Side-chain swaps in a minibinder for molybdopterin converting factor subunit 1

The starting design is a helical minibinder of 70 residues, modelled against molybdopterin converting factor subunit 1 from Rhodobacterales, or possibly one domain of it. All structures and outcomes here are computational predictions, not experimental measurements.

Target sequence: MIEVVYFAWVRERIGEARESHETSAKTVRDLIEELKHKQERYAVAFSDLSAIRVAIDQDLVDMDSSIENAKEVAFFPPMTGGCQTHLPKVIRMWARLSHFVGSCAMMNWAA

Starting design: PSKIIILFLEKLILAIEAKEKGSDDYYSLLDYLRKIVKKARKEDPKYVKIMRKIILELAPDDPEIIKIFN

Modelled complex:
């Protein structure tokens, strides 16, 4: 069993905040395919994966990441899609925090 | 920045927005933020100090958010 957690518009479209899911999937992408078969609203919610971010056990990962040892998978939208009121302040703070990377993370993060 | 700081910032912003909207998502986000802090403290306590600074910048007046460090 794996816990699947949904936030923001993903939660609203799925219709629940979290669920325990029995899975045979090995990657996030395979897990998403299992979830899409549950009901039509799941298929709609996951129809555009570029609009969704995923974290495994509080670690941001990509869709091809392994879930074989995962306890929890969280799905949520990208930051730029949900924070327009605070965006200028967040961009300035993000730039300060990403000085170790040497680039503005806003553009790279959206890609 | 570290991926855990990125995740913290993303979830903090969602929590702030959920509070503004009066959404029940807020309490789920607070619980998730506590998990992020717990993981960050185990990896490097320096991340917790950064997370506190982020809260002071974005949500200084929310006592429930401040309590996630307990």
């Amino acid at each position: 069993m794996i816990e699947v957690v949904y936030f923001a518009w993903v939660r609203e479209r799925i219709g629940e905040a979290r669920e325990s899911h029995e899975t045979s999937a090995k990657t996030v992408r395979d897990l998403i395919e299992e979830l899409k078969h549950k009901q039509e609203r799941y298929a709609v919610a996951f129809s555009d994966l570029s609009a969704i971010r995923v974290a495994i056990d509080q670690d941001l990962v990509d869709m091809d990441s392994s879930i074989e040892n995962a306890k929890e998978v969280a799905f949520f939208p990208p930051m730029t899609g949900g924070c327009q009121t605070h965006l200028p302040k967040v961009i300035r703070m993000w730039a300060r925090l990403s000085h170790f990377v040497g680039s503005c993370a806003m553009m790279n993060w959206a890609a | 920045p570290s991926k855990i700081i990125i995740l913290f910032l993303e979830k903090l912003i969602l929590a702030i927005e959920a509070k503004e909207k009066g959404s029940d998502d807020y309490y789920s986000l607070l619980d998730y933020l506590r998990k992020i802090v717990k993981k960050a403290r185990k990896e490097d306590p320096k991340y917790v100090k950064i997370m506190r600074k982020i809260i002071l910048e974005l949500a200084p007046d929310d006592p429930e958010i401040i309590k996630i460090f307990n």

The binder's first helix runs along the middle of the interface. Its L7 and K11 lie against the target's F76, while its L9 and I13 meet the target's M79. The second helix covers the target's F7 and Q58, with salt bridges from binder D25 to target R11 and from binder K35 to target E72. The third helix rests against the target's helical M93.

Each step makes one or more swaps in the binder and compares the result with the incumbent, the best design so far.

1. What does E57A do in the third helix? The variant scores far below the incumbent, which is still the starting design. The binder's E57 lies against the target's M93, and alanine gives up both reach and charge. The model cannot place the variant reliably, however, so it does not show which loss matters, if either.

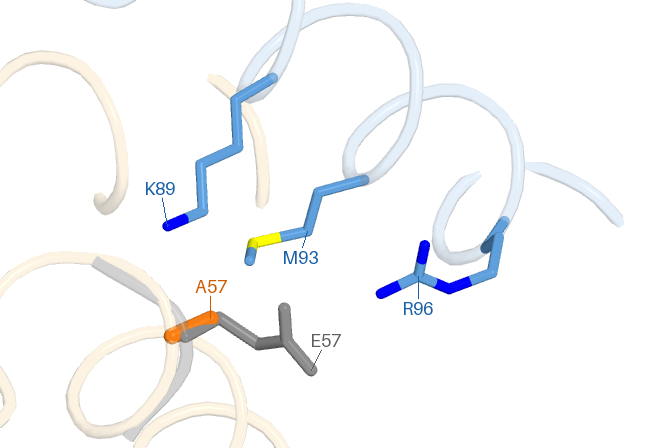
E57A laid onto the earlier pose near target K89, M93 and R96, with the old side chain gray, the new one orange and target residues blue. Dashes in these pictures mark polar contacts in a single prediction; a bond that most other predictions lack is treated as absent in the text.

2. How do L14A and E20M fare together in the first helix? The pair is predicted to bind much worse and is dropped. In the incumbent, L14 touches the target's A8 and E20 hydrogen-bonds to the target's H86. Alanine removes nonpolar bulk and methionine is a poor hydrogen-bond partner. Either could matter, but no dependable pose emerges and the effects cannot be separated.

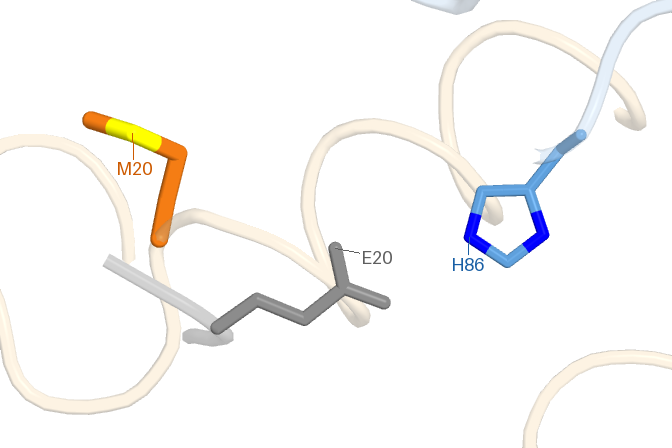
E20M laid onto the earlier pose beside target H86.

3. What happens with D24L in the second helix? The design ranks far worse, so D24 stays. This aspartate only grazes the target's R11, which hardly explains so large a fall, and the variant's position is uncertain. One possibility is that a greasy side chain suits this spot beside a charged arginine poorly.

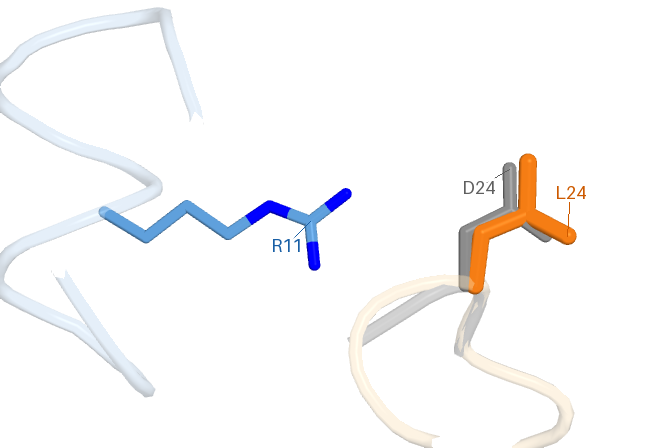
D24L laid onto the earlier pose beside target R11.

4. What comes of K11F in the first helix? The modelled interface improves greatly, and this variant becomes the incumbent. Lysine and phenylalanine both lie against the target's F7 and F76, but a broad, uncharged ring probably fits that aromatic pair better than a flexible chain with a charged tip. Its neighbours also gain: binder E10 now reaches target F76, and binder L14 reaches target F76 and P77.

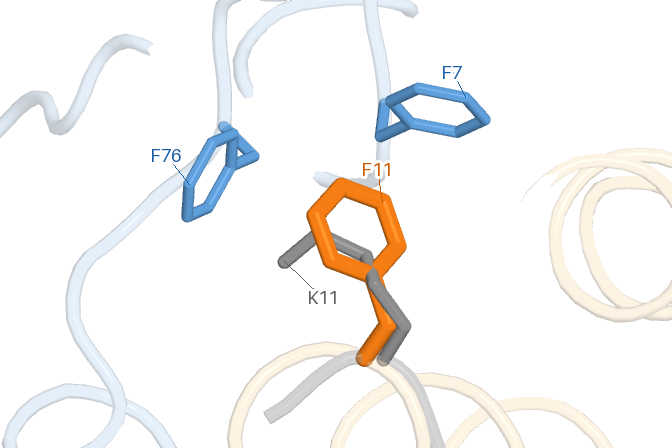
K11F with target F7 and F76.

5. How does the model judge E17P in the first helix with L58D in the third? The variant is far less likely to bind, by the model, and neither swap is kept. The incumbent's E17 rests on the target's H86, and its L58 on the target's K89 and M93. Proline can disrupt a helix, while aspartate puts a charge where leucine offered nonpolar packing. With no trustworthy pose, either or both could be responsible.

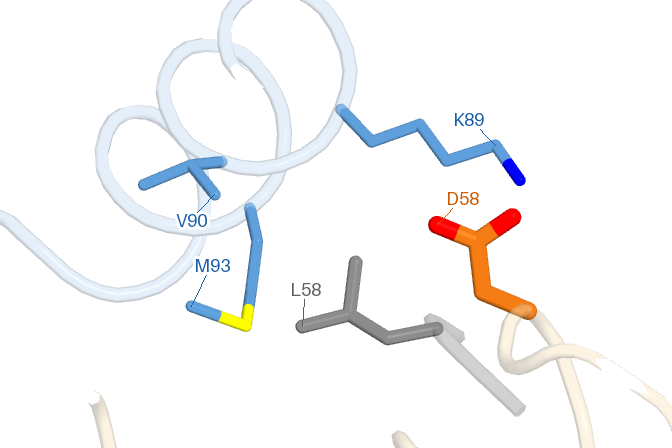
L58D laid onto the earlier pose among target K89, V90 and M93.

6. What about E17L alone? It ranks about level with the incumbent, which stays. Leucine gives up the glutamate's contact with target H86 and finds no lasting partner, and the binder's I13 also leaves that histidine. Glutamate thus seems dispensable here, which suggests that step 5 suffered from the proline itself, from L58D, or from both.

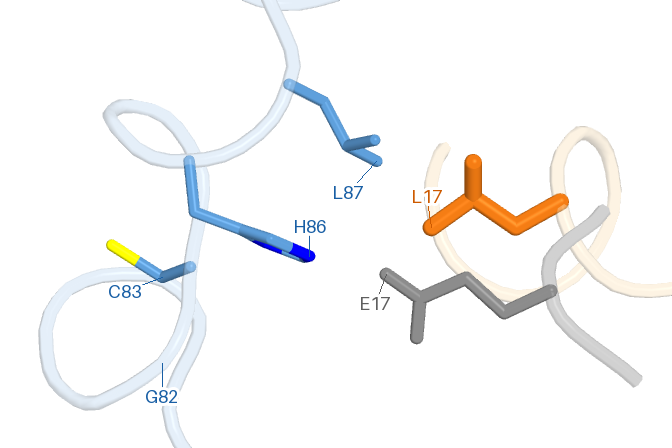
E17L near target G82, C83, H86 and L87.

7. Does L14V change the prediction? Yes, the modelled interface deteriorates, and leucine is retained. L14 covers the target's F76 and P77, whereas the shorter valine only brushes the target's A8. The binder's I6 and L7 also lose target L60, though its K53 gains target F100. Position 14 appears to need leucine's reach, a reading consistent with step 2.

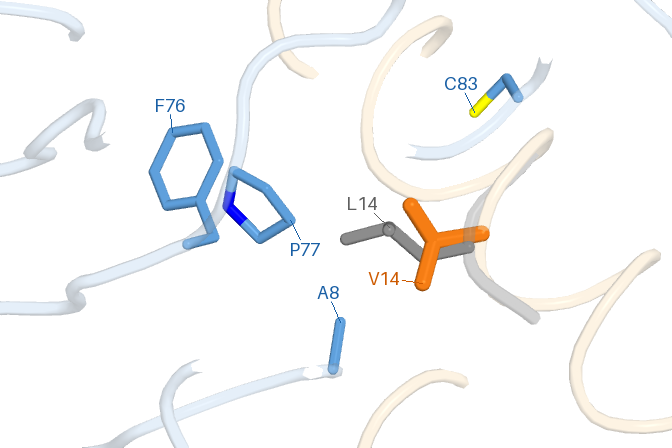
L14V with target A8, F76, P77 and C83.

8. What is the effect of L7F with F11L, both in the first helix? The variant scores far below the incumbent and is set aside. The new phenylalanine at binder position 7 keeps the leucine's partners, target A55, Q58, L60 and F76. Leucine at position 11 keeps target F76 but loses target F7, and binder E10 comes off target F76. Given step 4, removing the ring at 11 is a plausible cause, although crowding at 7 cannot be excluded.

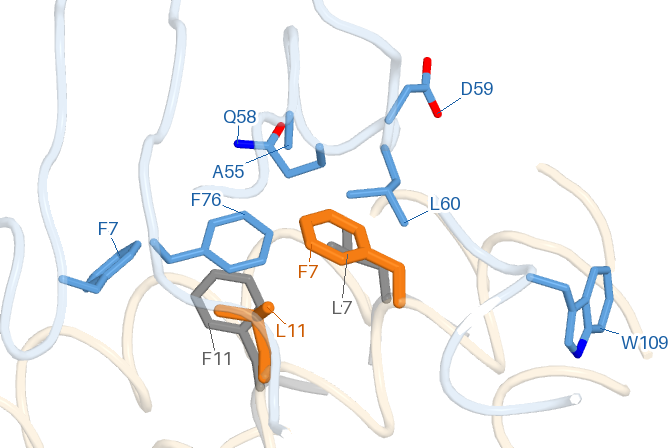
L7F and F11L with target F7, A55, Q58, L60 and F76.

9. How do P1M, at the start of the chain, and E57D perform? Predicted binding is essentially unchanged, and the incumbent stands. The binder's P1 only skims target A105, and methionine makes no lasting contact. The shorter D57 loses both the packing on target M93 and the incumbent's salt bridge to target R96. Those contacts therefore seem expendable in this design, leaving the large fall with alanine in step 1 unexplained.

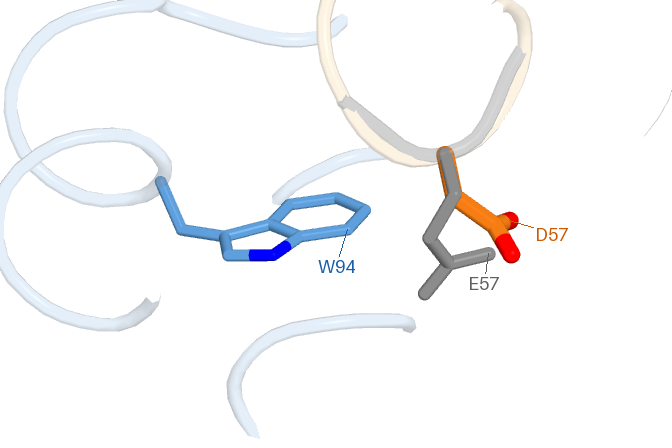
E57D, with the old binder laid onto the new pose and target W94 drawn.

10. Where do I13N in the first helix and S28D in the second leave the design? It scores about the same, so neither is carried forward from this step. Asparagine keeps the isoleucine's contact with target M79 but loses target H86. Where S28 only brushed target F7, D28 forms a salt bridge with target R11, while binder D25 loses its own bridge to that arginine. The design may simply be trading one ion pair for another.

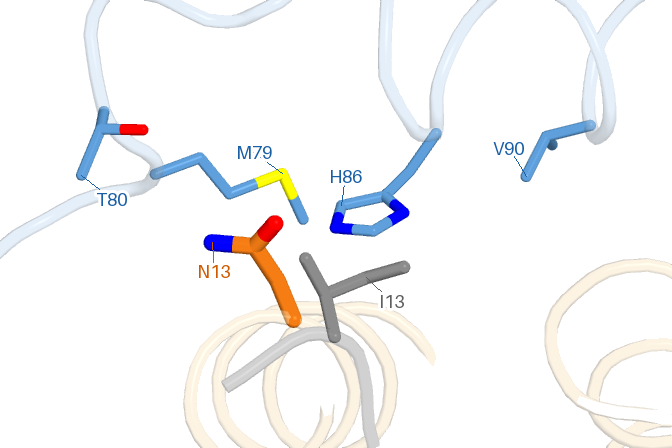
I13N with target M79, T80, H86 and V90.

11. Does I50V matter in the third helix? The ranking hardly moves, and I50 remains. Isoleucine touches the target's F100, while valine, a carbon smaller, has no steady partner. The binder's P1 meanwhile picks up target W94. The contact with target F100 appears to contribute little.

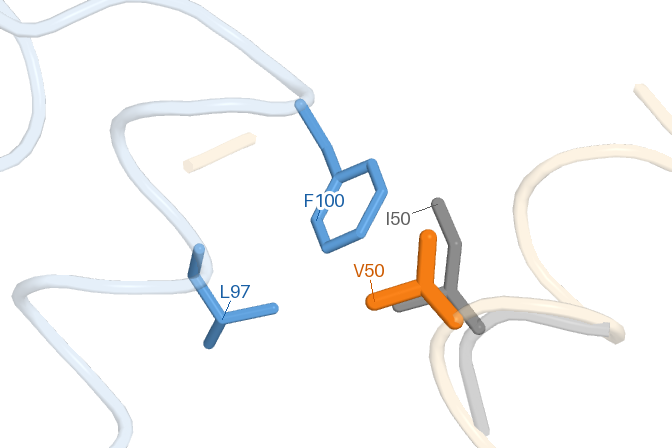
I50V near target L97 and F100.

12. What does I4L bring to the first helix? The variant is about as likely to bind, by the model, and is not adopted. Both isomers only graze the target's Q58. Elsewhere, binder K39 gains a hydrogen bond to that residue's backbone and binder I13 loses target M79, among other shifts that leave no clear net effect.

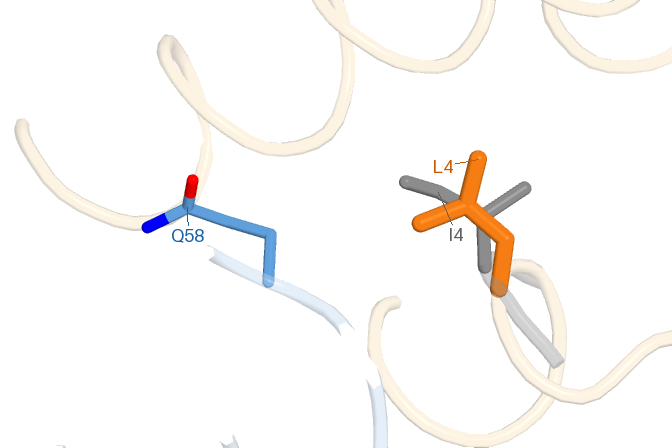
I4L beside target Q58.

13. How does D24S compare? It scores level with the incumbent, which keeps its place. Serine hydrogen-bonds to the target's R11, which aspartate hardly touched. Taken with step 3, this suggests that position 24 needs no negative charge but prefers a small polar residue to leucine.

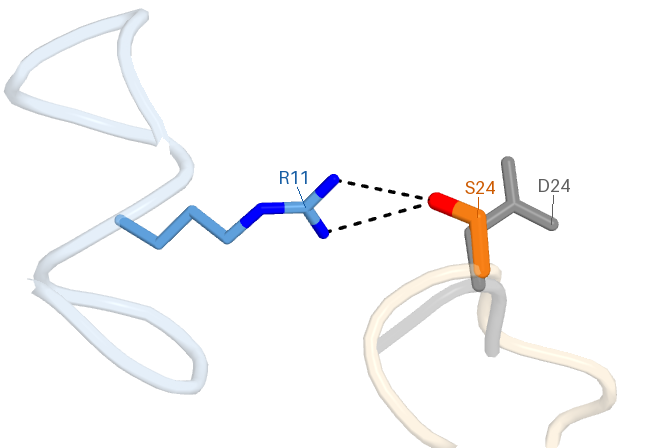
D24S beside target R11.

14. What if I13N is paired with E57D? The modelled interface is neither clearly better nor worse, and both swaps are dropped. This time N13 stays on target M79 and hydrogen-bonds to target H86, perhaps compensating for the isoleucine's packing. D57 loses the bridge to target R96 and only brushes target K89 and M93. The binder's L9 and L58 also leave that methionine, hinting that packing there has some slack.

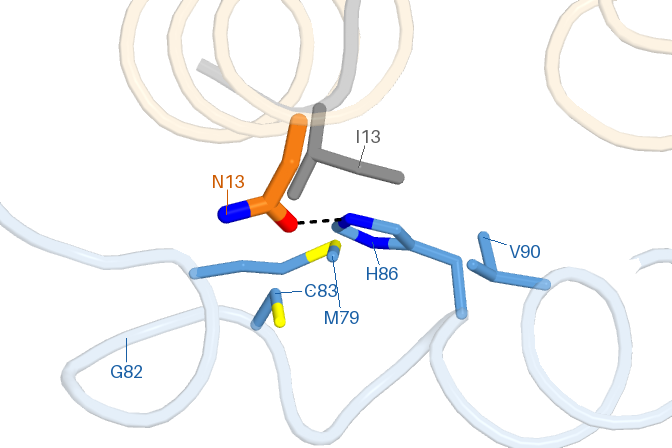
I13N with target M79, G82, C83, H86 and V90.

15. What follows from P1M with E10M in the first helix? The pair ranks about the same, leaving the incumbent in place. M1 now finds the target's V101. E10 lies against target F76 and M79 and hydrogen-bonds to the latter's backbone, whereas M10 gives up that residue and lies against target R53 and F76. Nonpolar packing may be making up for the lost bond.

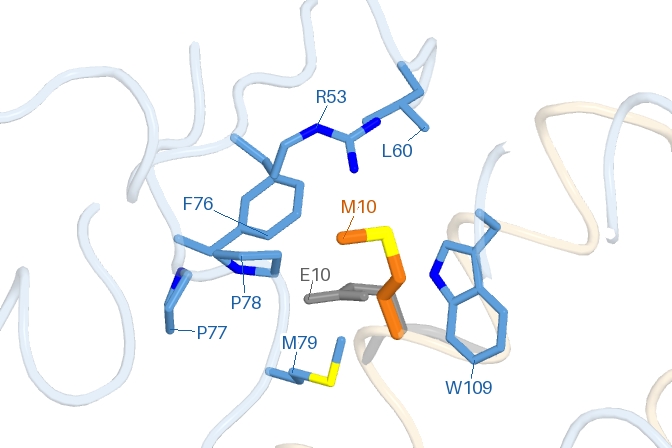
E10M with target R53, F76, P78 and M79.

16. And P1M by itself? It makes no real difference to predicted binding, so proline stays. The faint contact with target A105 disappears and nothing steady replaces it. Along with steps 9 and 15, this suggests that the binder's first residue has little hold on the target.

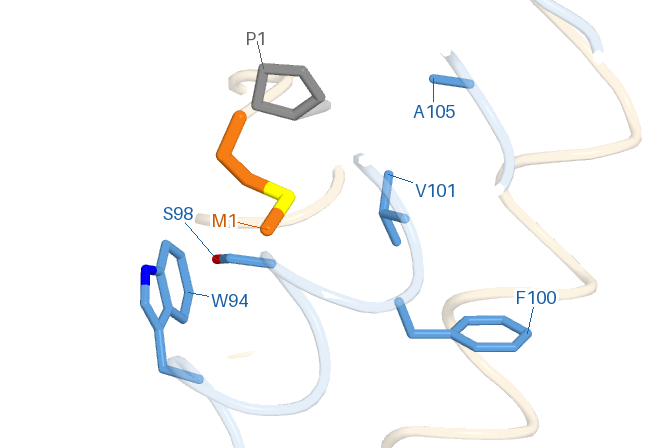
P1M near target W94, V101 and A105.

17. What do D25E and S28D do together in the second helix? The variant scores above the incumbent and replaces it. E25 keeps the aspartate's salt bridge to target R11 and its hydrogen bond to the backbone of target A8, and adds packing on target F7. D28 bridges to target R11 as well, although binder L7 loses target L60 and binder L14 loses target F76. Compared with step 10, the longer glutamate may let both acids share the arginine, but neither swap is tested alone.

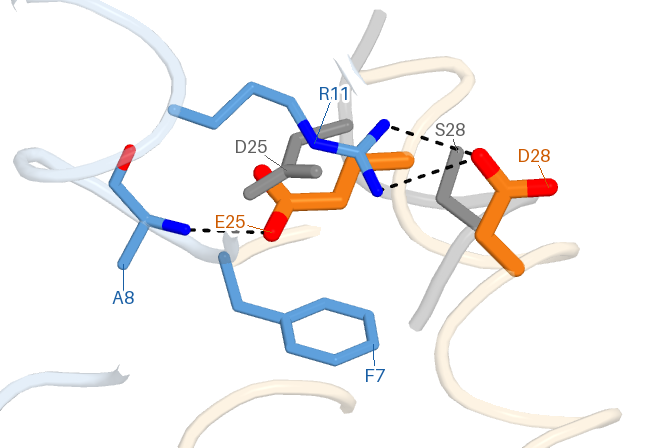
D25E and S28D with target F7, A8 and R11.

18. How do L7E and I16V fare in the first helix? The design is predicted to bind far worse, and the incumbent holds. V16 still touches the target's H86, as isoleucine does. E7, however, abandons the leucine's partners, target A55, Q58 and F76, for target L60. Binder F11 also loses target F7, and binder K3 its bridge to target D59, despite new polar contacts from the second helix. A charge in this largely nonpolar patch is the likelier cause, though I16V may contribute.

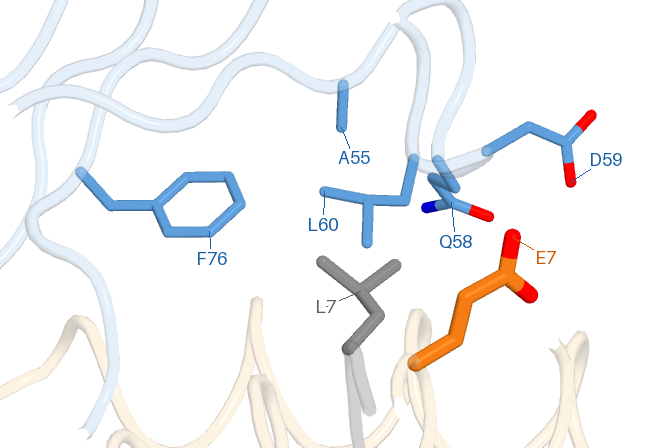
L7E with target A55, Q58, D59, L60 and F76.

The best design overall comes from step 17 and carries K11F, D25E and S28D. It ranks far better than the start, and the model is confident of its interface.

Final design: PSKIIILFLEFLILAIEAKEKGSDEYYDLLDYLRKIVKKARKEDPKYVKIMRKIILELAPDDPEIIKIFN

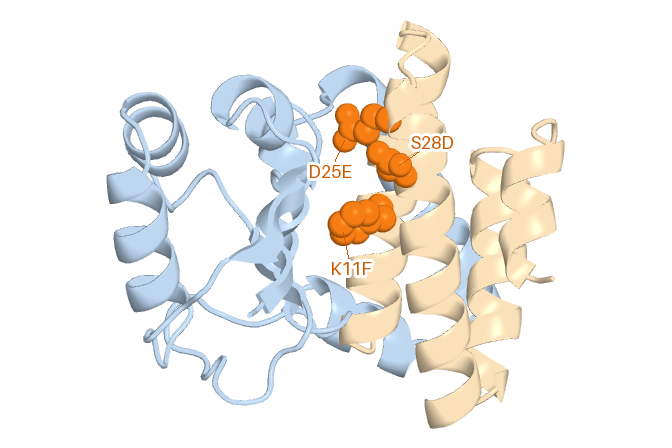
The whole final complex, with the target pale blue, the binder pale orange and side chains that differ from the start as orange spheres.

For this target, the predictions favor a nonpolar centre with acidic residues beside it. The clearest preference is for an aromatic ring at binder position 11, against the target's F7 and F76. Leucine is favored over valine at binder position 14, and leucine at 7 appears to suit the patch formed by target A55, Q58 and F76. On the second helix, the predictions favor glutamate at 25 together with aspartate at 28, both engaging the target's R11, and a small polar residue at 24. The binder's Y32, K35 and K39 also line the interface but are untested.

Binder positions 1, 4, 10, 13, 17 and 50 tolerate some change in the model, and 57 accepts either acid. The predictions argue against alanine at 57, leucine at 24 and a shorter side chain at 14. They also counsel caution with a charge at 7 or 58, proline at 17, methionine at 20 and moving the ring from 11 to 7, though that evidence comes only from paired swaps.